# Side-chain swaps in a helical minibinder against PhoB

The site on PhoB, the phosphate regulon transcriptional regulatory protein, poses a problem of mixed chemistry. Methionine, leucine and proline side chains lie beside exposed backbone groups and acidic residues, so a binder must cover greasy surface without stranding polar atoms.

Target sequence: MIYVLEDDRNIRDLVVYSLNSVGLNARGFELPSEFRKAVENELPELVLLDIMLPEEDGVAVLRRLRGREVTRDIPVIMLTALGDEFDKVRGLDAGADDYVSKPFGMMELLARVRARLRRRSEPVPLLSRMGPLELDRERHEVRVNGSPVALTRKEYELLRLLMDHPRAAFDRDQLLERVWGYDYAGETRTVDVHVRTLRQKLGEAASCIETVRGVGYRLAAEWSPGGLRHEDGPSPEQKRTDTDTSGGRPAGA

The starting 87-residue minibinder, which meets the target with two helices: GPEAEYRRLFRELTRFVAESNAKFLRMVDDKNELVAASPGGENAEEIQRMAAEIEEFADDDLVKSARMKRETERALRRMRAERARNQ

The predicted pose of the binder on its target:
């Protein structure tokens, strides 16, 4: 059961409904006192906790959870105001596992909830393939055309993240957070350097990693050897404008 | 200036998030309604297609909302920095 402690009825109802709709059993609470009674009756497996609450602030609620042995290890994701670094620091010091700033999309929230609930209840595919590329999660090995490729830990984790989410494009800030972690102080340029090195090591499989201009990086929808076009047919949508169009836009439009 | 840019980006983010959440809920509700109408397991192929559409929407939305949120946060930092200089 996921407990949602949020006093705004619209946010609470949206979150609870969305979680239940995807099978993540959720219960909402307006007041910290109601939340405490529920925790005494049944422990949640995760808590979504707004910082701004009536009766007491959410950081005090979090400290109480961390101060008791039976609740100390329950994952807690704080709901914060956009750009409120003071509350973010307070919650981190009190032992929050993650943060989501308002306004938030349900997809963002669900991704973080699933990340904290991640269990071995379902086996992850041990071997993934795309063209000549093979990823072995059990051995933490990558092969191209059957030959092992020596990747650093970060290069491996970067590739694995893209292969685990084959339809998602990740921007540089997301990749920093997911691969280098929440506390990484480095620049987003670090991502670009690692992608370049990873592509060099992958050789023929380099095209498995696509650059999405203005966005970031993703796993290609299909592998194409050396940029050869074998994909005719499956994606005929966008009858793009003629290639002969010389009526390009004026500069600065 | 920086305050106007922040206000614009925040409005755009808020609108995008609201529209995205509404679309997500419609897609999930439609799928769950068909599941409820199929107690014997009929419509399994259509239900699977609906689930795949939701996953595709989720992946695209995650990227866009994350980018918009970061741009808005950067604008907020610029606005706060300007206010601090005027103190």
């Amino acid at each position: 059961m996921i407990y949602v402690l949020e006093d705004d009825r619209n946010i609470r109802d949206l979150v609870v409904y969305s979680l239940n709709s995807v099978g993540l059993n959720a219960r909402g609470f307006e007041l910290p006192s109601e939340f405490r009674k529920a925790v005494e009756n049944e422990l949640p497996e995760l808590v979504l906790l707004d910082i701004m609450l009536p009766e007491e602030d959410g950081v005090a609620v979090l400290r109480r959870l961390r101060g008791r042995e039976v609740t100390r290890d329950i994952p807690v994701i704080m709901l914060t105001a956009l750009g409120d670094e003071f509350d973010k620091v307070r919650g981190l010091d009190a032992g929050a596992d993650d943060y989501v700033s308002k306004p938030f999309g349900m997809m963002e929230l669900l991704a973080r909830v699933r990340a904290r609930l991640r269990r071995r209840s379902e086996p992850v595919p041990l071997l993934s393939r795309m063209g000549p590329l093979e990823l072995d999660r059990e051995r933490h090995e990558v092969r191209v055309n059957g030959s092992p490729v020596a990747l650093t830990r970060k290069e491996y984790e970067l590739l694995r993240l893209l292969m685990d989410h084959p339809r998602a494009a990740f921007d540089r800030d997301q990749l920093l957070e997911r691969v280098w972690g929440y506390d990484y102080a480095g620049e987003t340029r670090t991502v670009d350097v690692h992608v370049r090195t990873l592509r060099q090591k992958l050789g023929e499989a380099a095209s498995c990693i696509e650059t999405v201009r203005g966005v970031g990086y993703r796993l290609a929808a299909e592998w194409s050897p050396g940029g050869l076009r074998h994909e005719d047919g499956p994606s005929p949508e966008q009858k793009r404008t003629d290639t002969d169009t010389s009526g390009g836009r004026p500069a600065g439009a | 200036g920086p305050e106007a840019e922040y206000r614009r980006l925040f409005r755009e983010l808020t609108r995008f998030v609201a529209e995205s959440n509404a679309k997500f809920l419609r897609m999930v509700d439609d799928k769950n309604e068909l599941v409820a109408a199929s107690p014997g397991g009929e419509n399994a192929e259509e239900i699977q297609r609906m689930a795949a559409e939701i996953e595709e929407f989720a992946d695209d939305d995650l990227v866009k909302s994350a980018r918009m949120k970061r741009e808005t946060e950067r604008a907020l930092r610029r606005m706060r920095a300007e206010r601090a200089r005027n103190q």

All structures and binding effects here come from computation, not measurement. Each variant is compared with the parent sequence, the best design so far, and its swaps are kept only where stated.

## Valine 17 to aspartate, aspartate 59 to tyrosine

The model says this pair greatly weakens the interface. Binder Val17 in helix 1 rests against target Phe104, while binder Asp59 in helix 2 has no lasting contact. The variant cannot be placed reliably. Burying a charge beside an aromatic ring is a plausible cause, but the swaps are not separated.

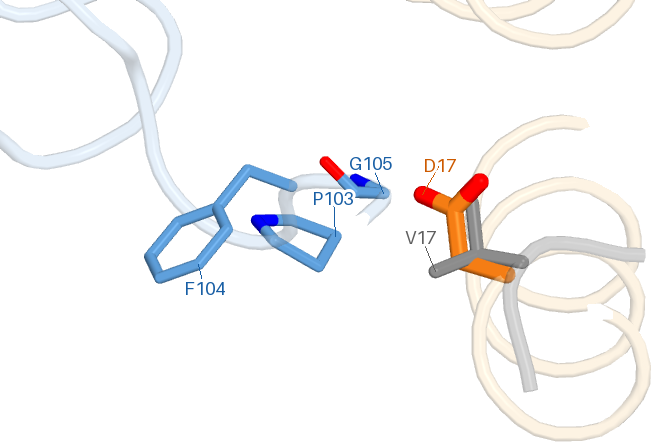
Valine 17 to aspartate near target Pro103, Phe104 and Gly105, with the old side chain gray, the new one orange and target residues blue. In every panel, a dashed line is a polar contact in that particular model; the description keeps to bonds found in a majority of the models.

## Valine 17 to isoleucine

Consider valine 17 to isoleucine, which leaves predicted binding about the same. The longer side chain keeps target Phe104 and also reaches Pro103. The patch appears to accept an extra carbon without rewarding it.

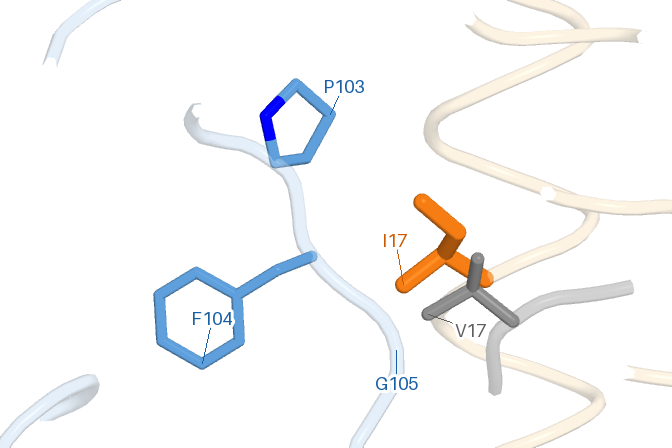
Valine 17 to isoleucine beside target Pro103, Phe104 and Gly105.

## Phenylalanine 24 to leucine

Phenylalanine 24 to leucine merits a look because it impairs predicted binding. The ring, on helix 1, spans target Met106, Met107 and Leu110, whereas leucine reaches only Met107. Binder Asp61 also loses Met107. A smaller side chain probably underfills this hydrophobic patch.

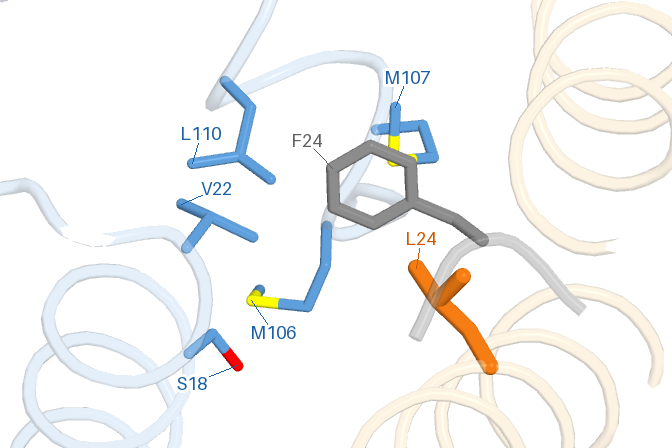
Phenylalanine 24 to leucine near target Met106, Met107 and Leu110.

## Leucine 62 to isoleucine

In the model, leucine 62 to isoleucine strengthens the interface. On helix 2, leucine lies against target Glu108; isoleucine adds Met107, which binder Phe57 now touches too. Branching closer to the backbone may help enclose the methionine. This variant becomes the parent sequence.

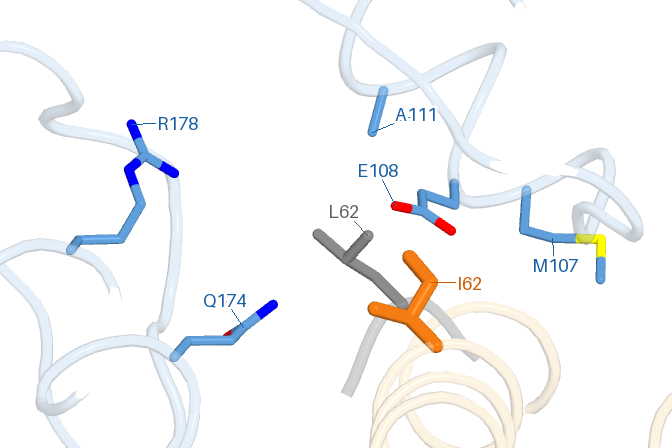
Leucine 62 to isoleucine beside target Met107 and Glu108.

## Asparagine 21 to leucine, arginine 70 to tyrosine

Turning to this pair, predicted binding suffers badly. Binder Asn21 in helix 1 hydrogen-bonds to the backbone of target Phe104 and Met106; leucine touches target Leu14 and Met106 but cannot make such bonds. In helix 2, tyrosine forfeits the arginine's salt bridge to target Asp173. The binder shifts, and its Asn32 loses the backbone of target Ser21. Either polar loss could be responsible.

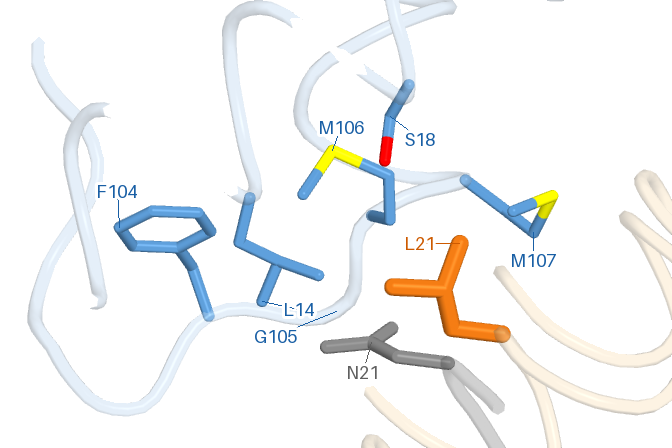
Asparagine 21 to leucine near target Leu14, Phe104 and Met106.

## Alanine 66 to leucine, arginine 74 to lysine

These swaps are of interest because they hardly move predicted binding. Neither original helix 2 residue holds a steady contact. Leucine only grazes target Glu108 and Gln174, polar partners with little to offer it, and lysine stays unengaged.

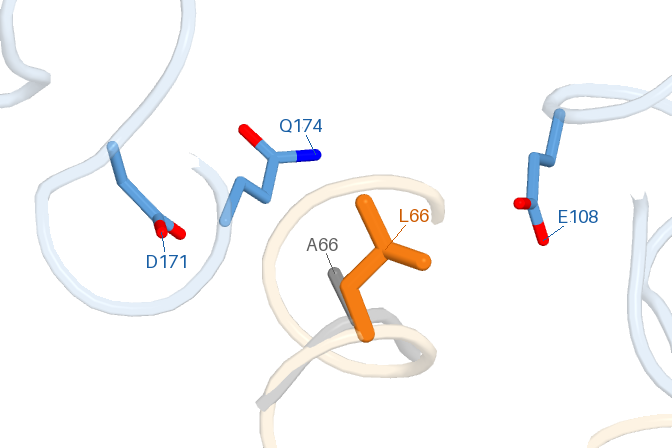
Alanine 66 to leucine near target Glu108 and Gln174.

## Isoleucine 62 to phenylalanine, leucine 76 to serine

The model finds that this pair sharply weakens the interface. Binder Phe62 keeps target Glu108 but loses Met107. Farther along helix 2, serine gives up a light touch on target Leu82 and only brushes Gly83. Contacts gained elsewhere, including a salt bridge from binder Arg77 to target Glu85, do not compensate. A poorly fitting ring or the lost leucine could explain the drop.

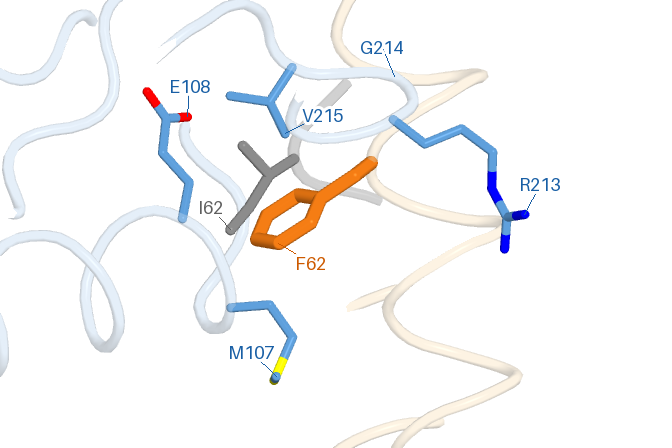
Isoleucine 62 to phenylalanine beside target Met107 and Glu108.

## Aspartate 29 to asparagine, valine 63 to alanine

Taken together, these swaps leave predicted binding essentially unchanged. Asparagine preserves the hydrogen bond from helix 1 to target Tyr17, suggesting that the charge is dispensable. Binder position 63 makes no steady contact either way. The binder shifts and its Asn21 loses the bond to target Phe104, at no evident cost.

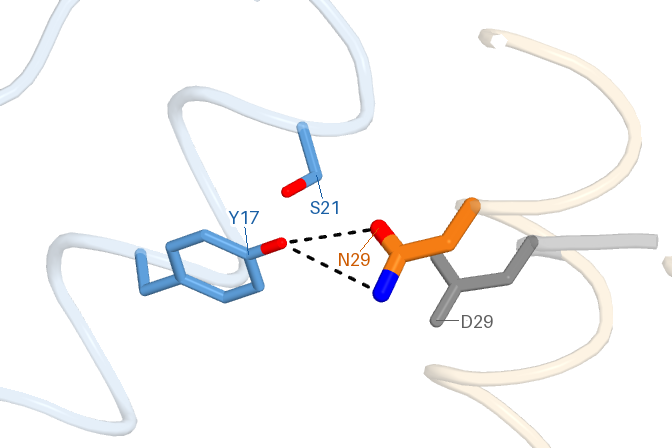
Aspartate 29 to asparagine near target Tyr17 and Ser21.

## Alanine 58 to arginine, valine 63 to alanine

This combination deserves a look because predicted binding stays level. Like alanine, arginine lies against target Met107 from helix 2, but it brings positive charge near target Arg114. A new salt bridge between binder Glu73 and target Lys88 may offset the repulsion. Binder position 63 remains unengaged.

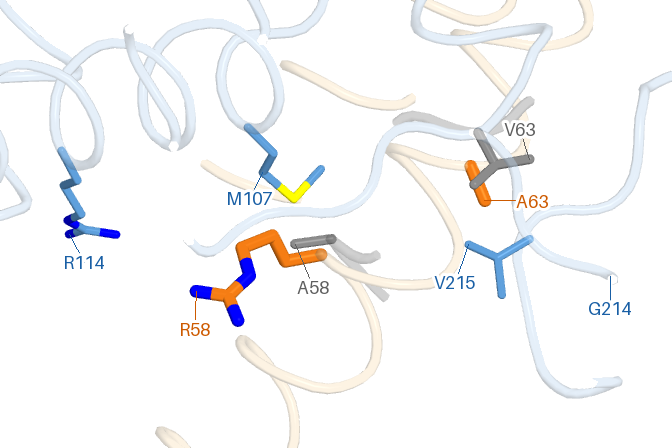
Alanine 58 to arginine and valine 63 to alanine, with target Met107 and Arg114.

## Leucine 25 to alanine, lysine 69 to tyrosine

According to the model, this pair severely weakens the interface. Binder Leu25 in helix 1 covers target Tyr17 and Ser18. Binder Lys69 in helix 2 lies along target Leu82, hydrogen-bonds to Ser101 and the Pro103 backbone, and pairs with Glu108. No dependable pose emerges for the variant. Alanine has little reach and tyrosine lacks the charged amine, so both may contribute.

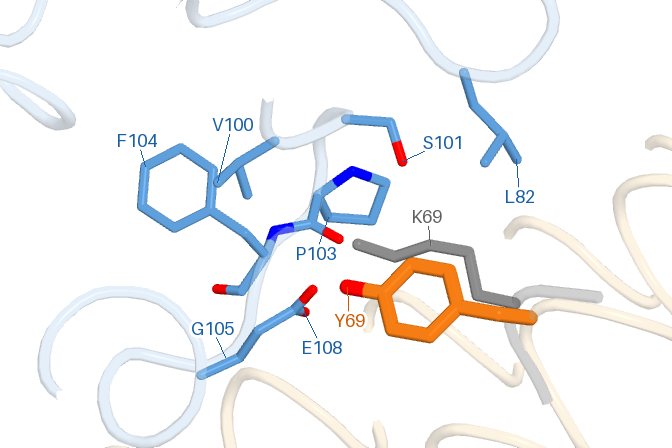
Lysine 69 to tyrosine near target Leu82, Ser101, Pro103 and Glu108, with the variant laid onto the earlier design's pose.

## Valine 17 to isoleucine, with Ile62 present

Consider valine 17 to isoleucine on the current parent sequence: predicted binding does not appreciably change. Valine now touches both target Pro103 and Phe104, and isoleucine covers the same residues.

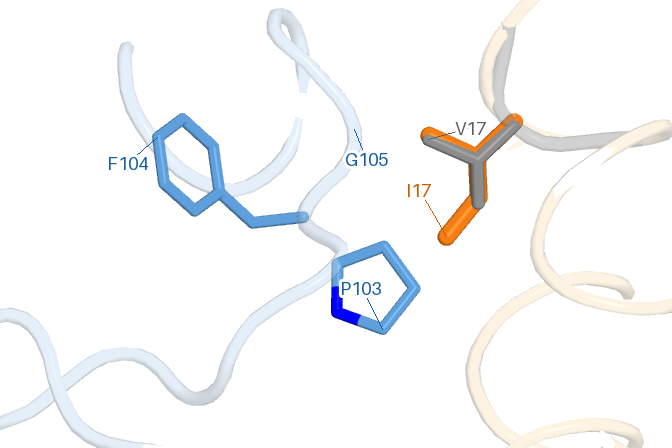
Valine 17 to isoleucine beside target Pro103 and Phe104, with the old binder laid onto the new pose.

## Aspartate 61 to alanine, serine 65 to isoleucine

This pair is worth examining because it improves predicted binding. In helix 2, alanine touches target Met107 more lightly than aspartate does, while isoleucine skims target Gly105 and Met107, where serine has no steady contact. Binder Phe57 loses Met107. These contacts do not explain the gain, though less polar surroundings may suit the methionine. Both swaps enter the parent sequence.

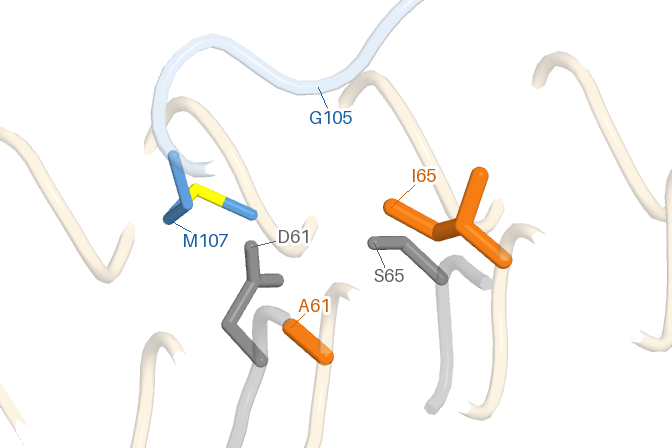
Aspartate 61 to alanine and serine 65 to isoleucine near target Gly105 and Met107.

## Phenylalanine 24 to isoleucine, arginine 67 to glutamate

The model indicates that these swaps greatly weaken the interface. Like leucine earlier, binder Ile24 keeps target Met107 but loses Met106 and Leu110. In helix 2, glutamate drops the arginine's faint contact with target Asp173 and reverses the charge near that acid. Underfilling and repulsion may both play a part.

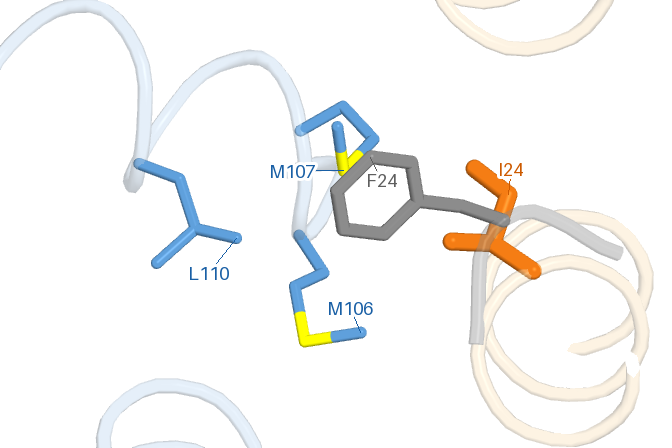
Phenylalanine 24 to isoleucine near target Met106, Met107 and Leu110.

## Aspartate 60 to glutamate

Turning to aspartate 60 to glutamate, predicted binding is about the same. Neither acid engages the target steadily from this helix 2 position, so the added length probably has nothing to act on.

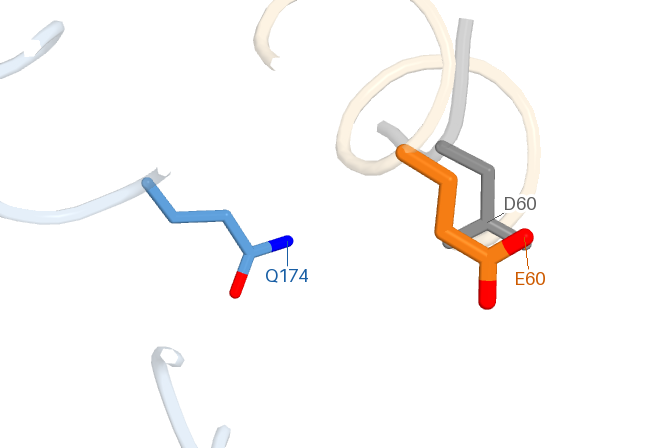
Aspartate 60 to glutamate, with target Gln174.

## Valine 28 to threonine

Valine 28 to threonine merits attention because it barely moves predicted binding. Both residues rest on target Ser21 from helix 1. Their shapes are similar, and a hydroxyl seems acceptable beside this polar neighbor.

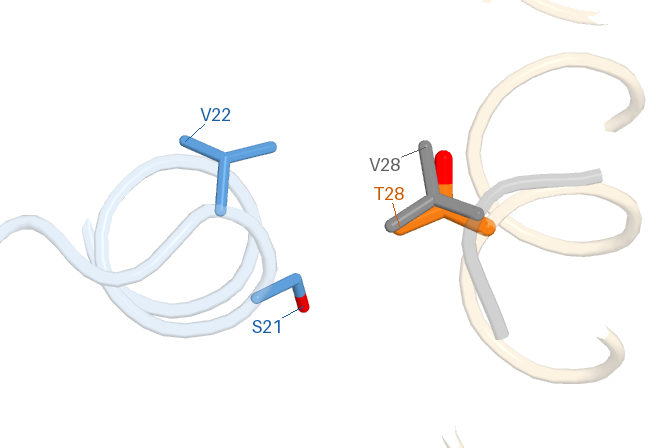
Valine 28 to threonine beside target Ser21 and Val22.

## Arginine 77 to lysine

The model says arginine 77 to lysine leaves the interface intact. The swap conserves charge on helix 2, and neither side chain has a persistent target contact in this comparison.

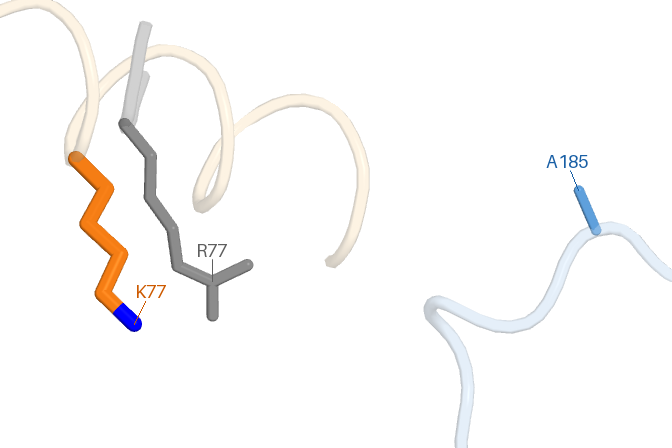
Arginine 77 to lysine, with target Ala185.

## Asparagine 21 to tyrosine, glutamate 73 to tyrosine

Considered together, these swaps badly hurt predicted binding. Binder Asn21 fits against target Gly105 and Met106 while bonding to the backbone there; binder Glu73 in helix 2 merely grazes target Gly83. The variant has no reliable placement. A bulky ring probably cannot reproduce the asparagine's bonds, although the second swap may also matter.

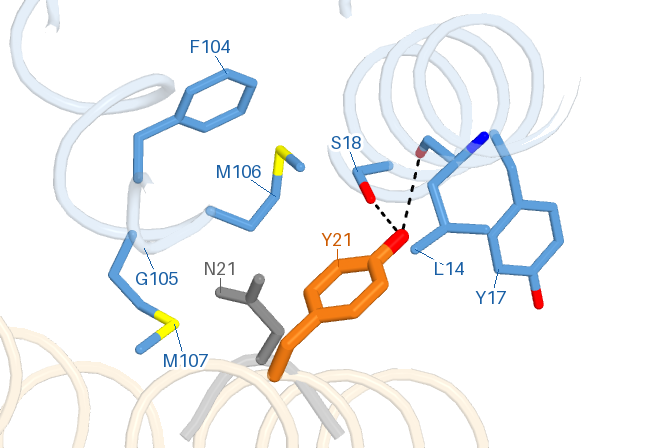
Asparagine 21 to tyrosine near target Phe104, Gly105 and Met106.

## Valine 17 to isoleucine, phenylalanine 24 to tryptophan

This pair is worth a look because it improves predicted binding. Binder Ile17 keeps target Pro103 and Phe104. Tryptophan retains target Met106, Met107 and Leu110 and extends to Ser18 and Val22. Binder Phe57 and Ala61 settle against target Met107, and binder Arg74 against target Ala185. The isoleucine swap alone is neutral on earlier parents, which points toward the larger ring, though tryptophan is never tested alone. Both swaps are kept.

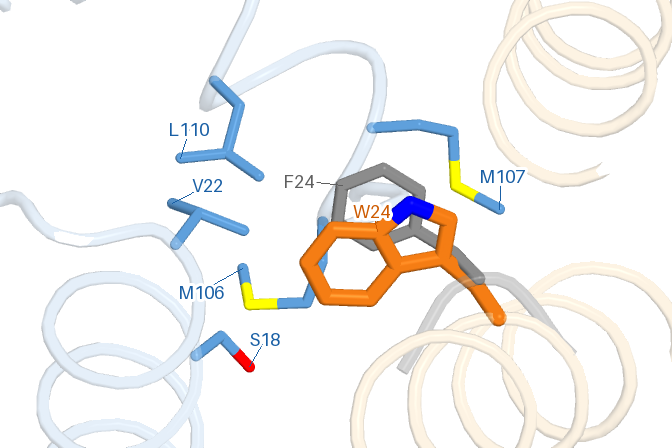
Phenylalanine 24 to tryptophan among target Ser18, Val22, Met106, Met107 and Leu110.

## The resulting design

This last variant is the best overall, with a confidently modelled interface and predicted binding far better than the start. It carries Ile17, Trp24, Ala61, Ile62 and Ile65.

Final sequence: GPEAEYRRLFRELTRFIAESNAKWLRMVDDKNELVAASPGGENAEEIQRMAAEIEEFADDAIVKIARMKRETERALRRMRAERARNQ

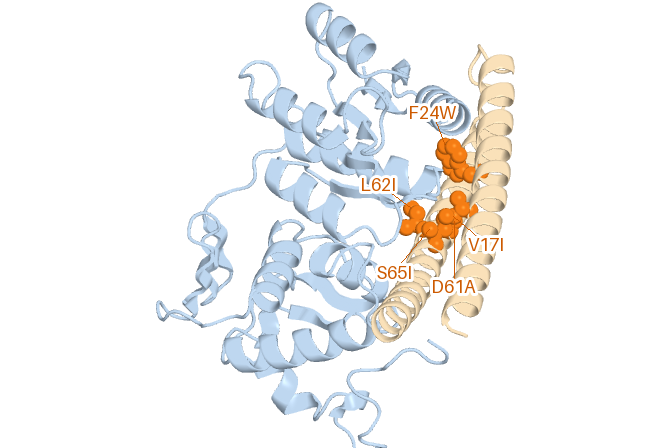
The final complex, with the target pale blue, the binder pale orange and side chains that differ from the start as orange spheres.

## What this target wants from a binder

The predictions favor broad hydrophobic cover of target Met106, Met107 and Leu110, with a large aromatic at binder position 24, isoleucine at 62 and nonpolar residues at 61 and 65. Valine or isoleucine at binder 17 suits target Pro103 and Phe104, alongside binder Phe10 and Leu13, while binder Leu25 covers target Tyr17 and Ser18.

They also favor keeping the polar anchors, although these are altered only in paired swaps: binder Asn21 against the target backbone, binder Lys69 between target Ser101, Pro103 and Glu108, and binder Arg67 and Arg70 beside target Asp173. Binder positions 28, 29, 60 and 77 tolerate conservative changes.

The predictions disfavor leucine or isoleucine at binder 24. With less certainty, they argue against an acid at 17 or 67, a ring at 62, a shortened side chain at 25, and hydrophobic or aromatic replacements for the polar anchors.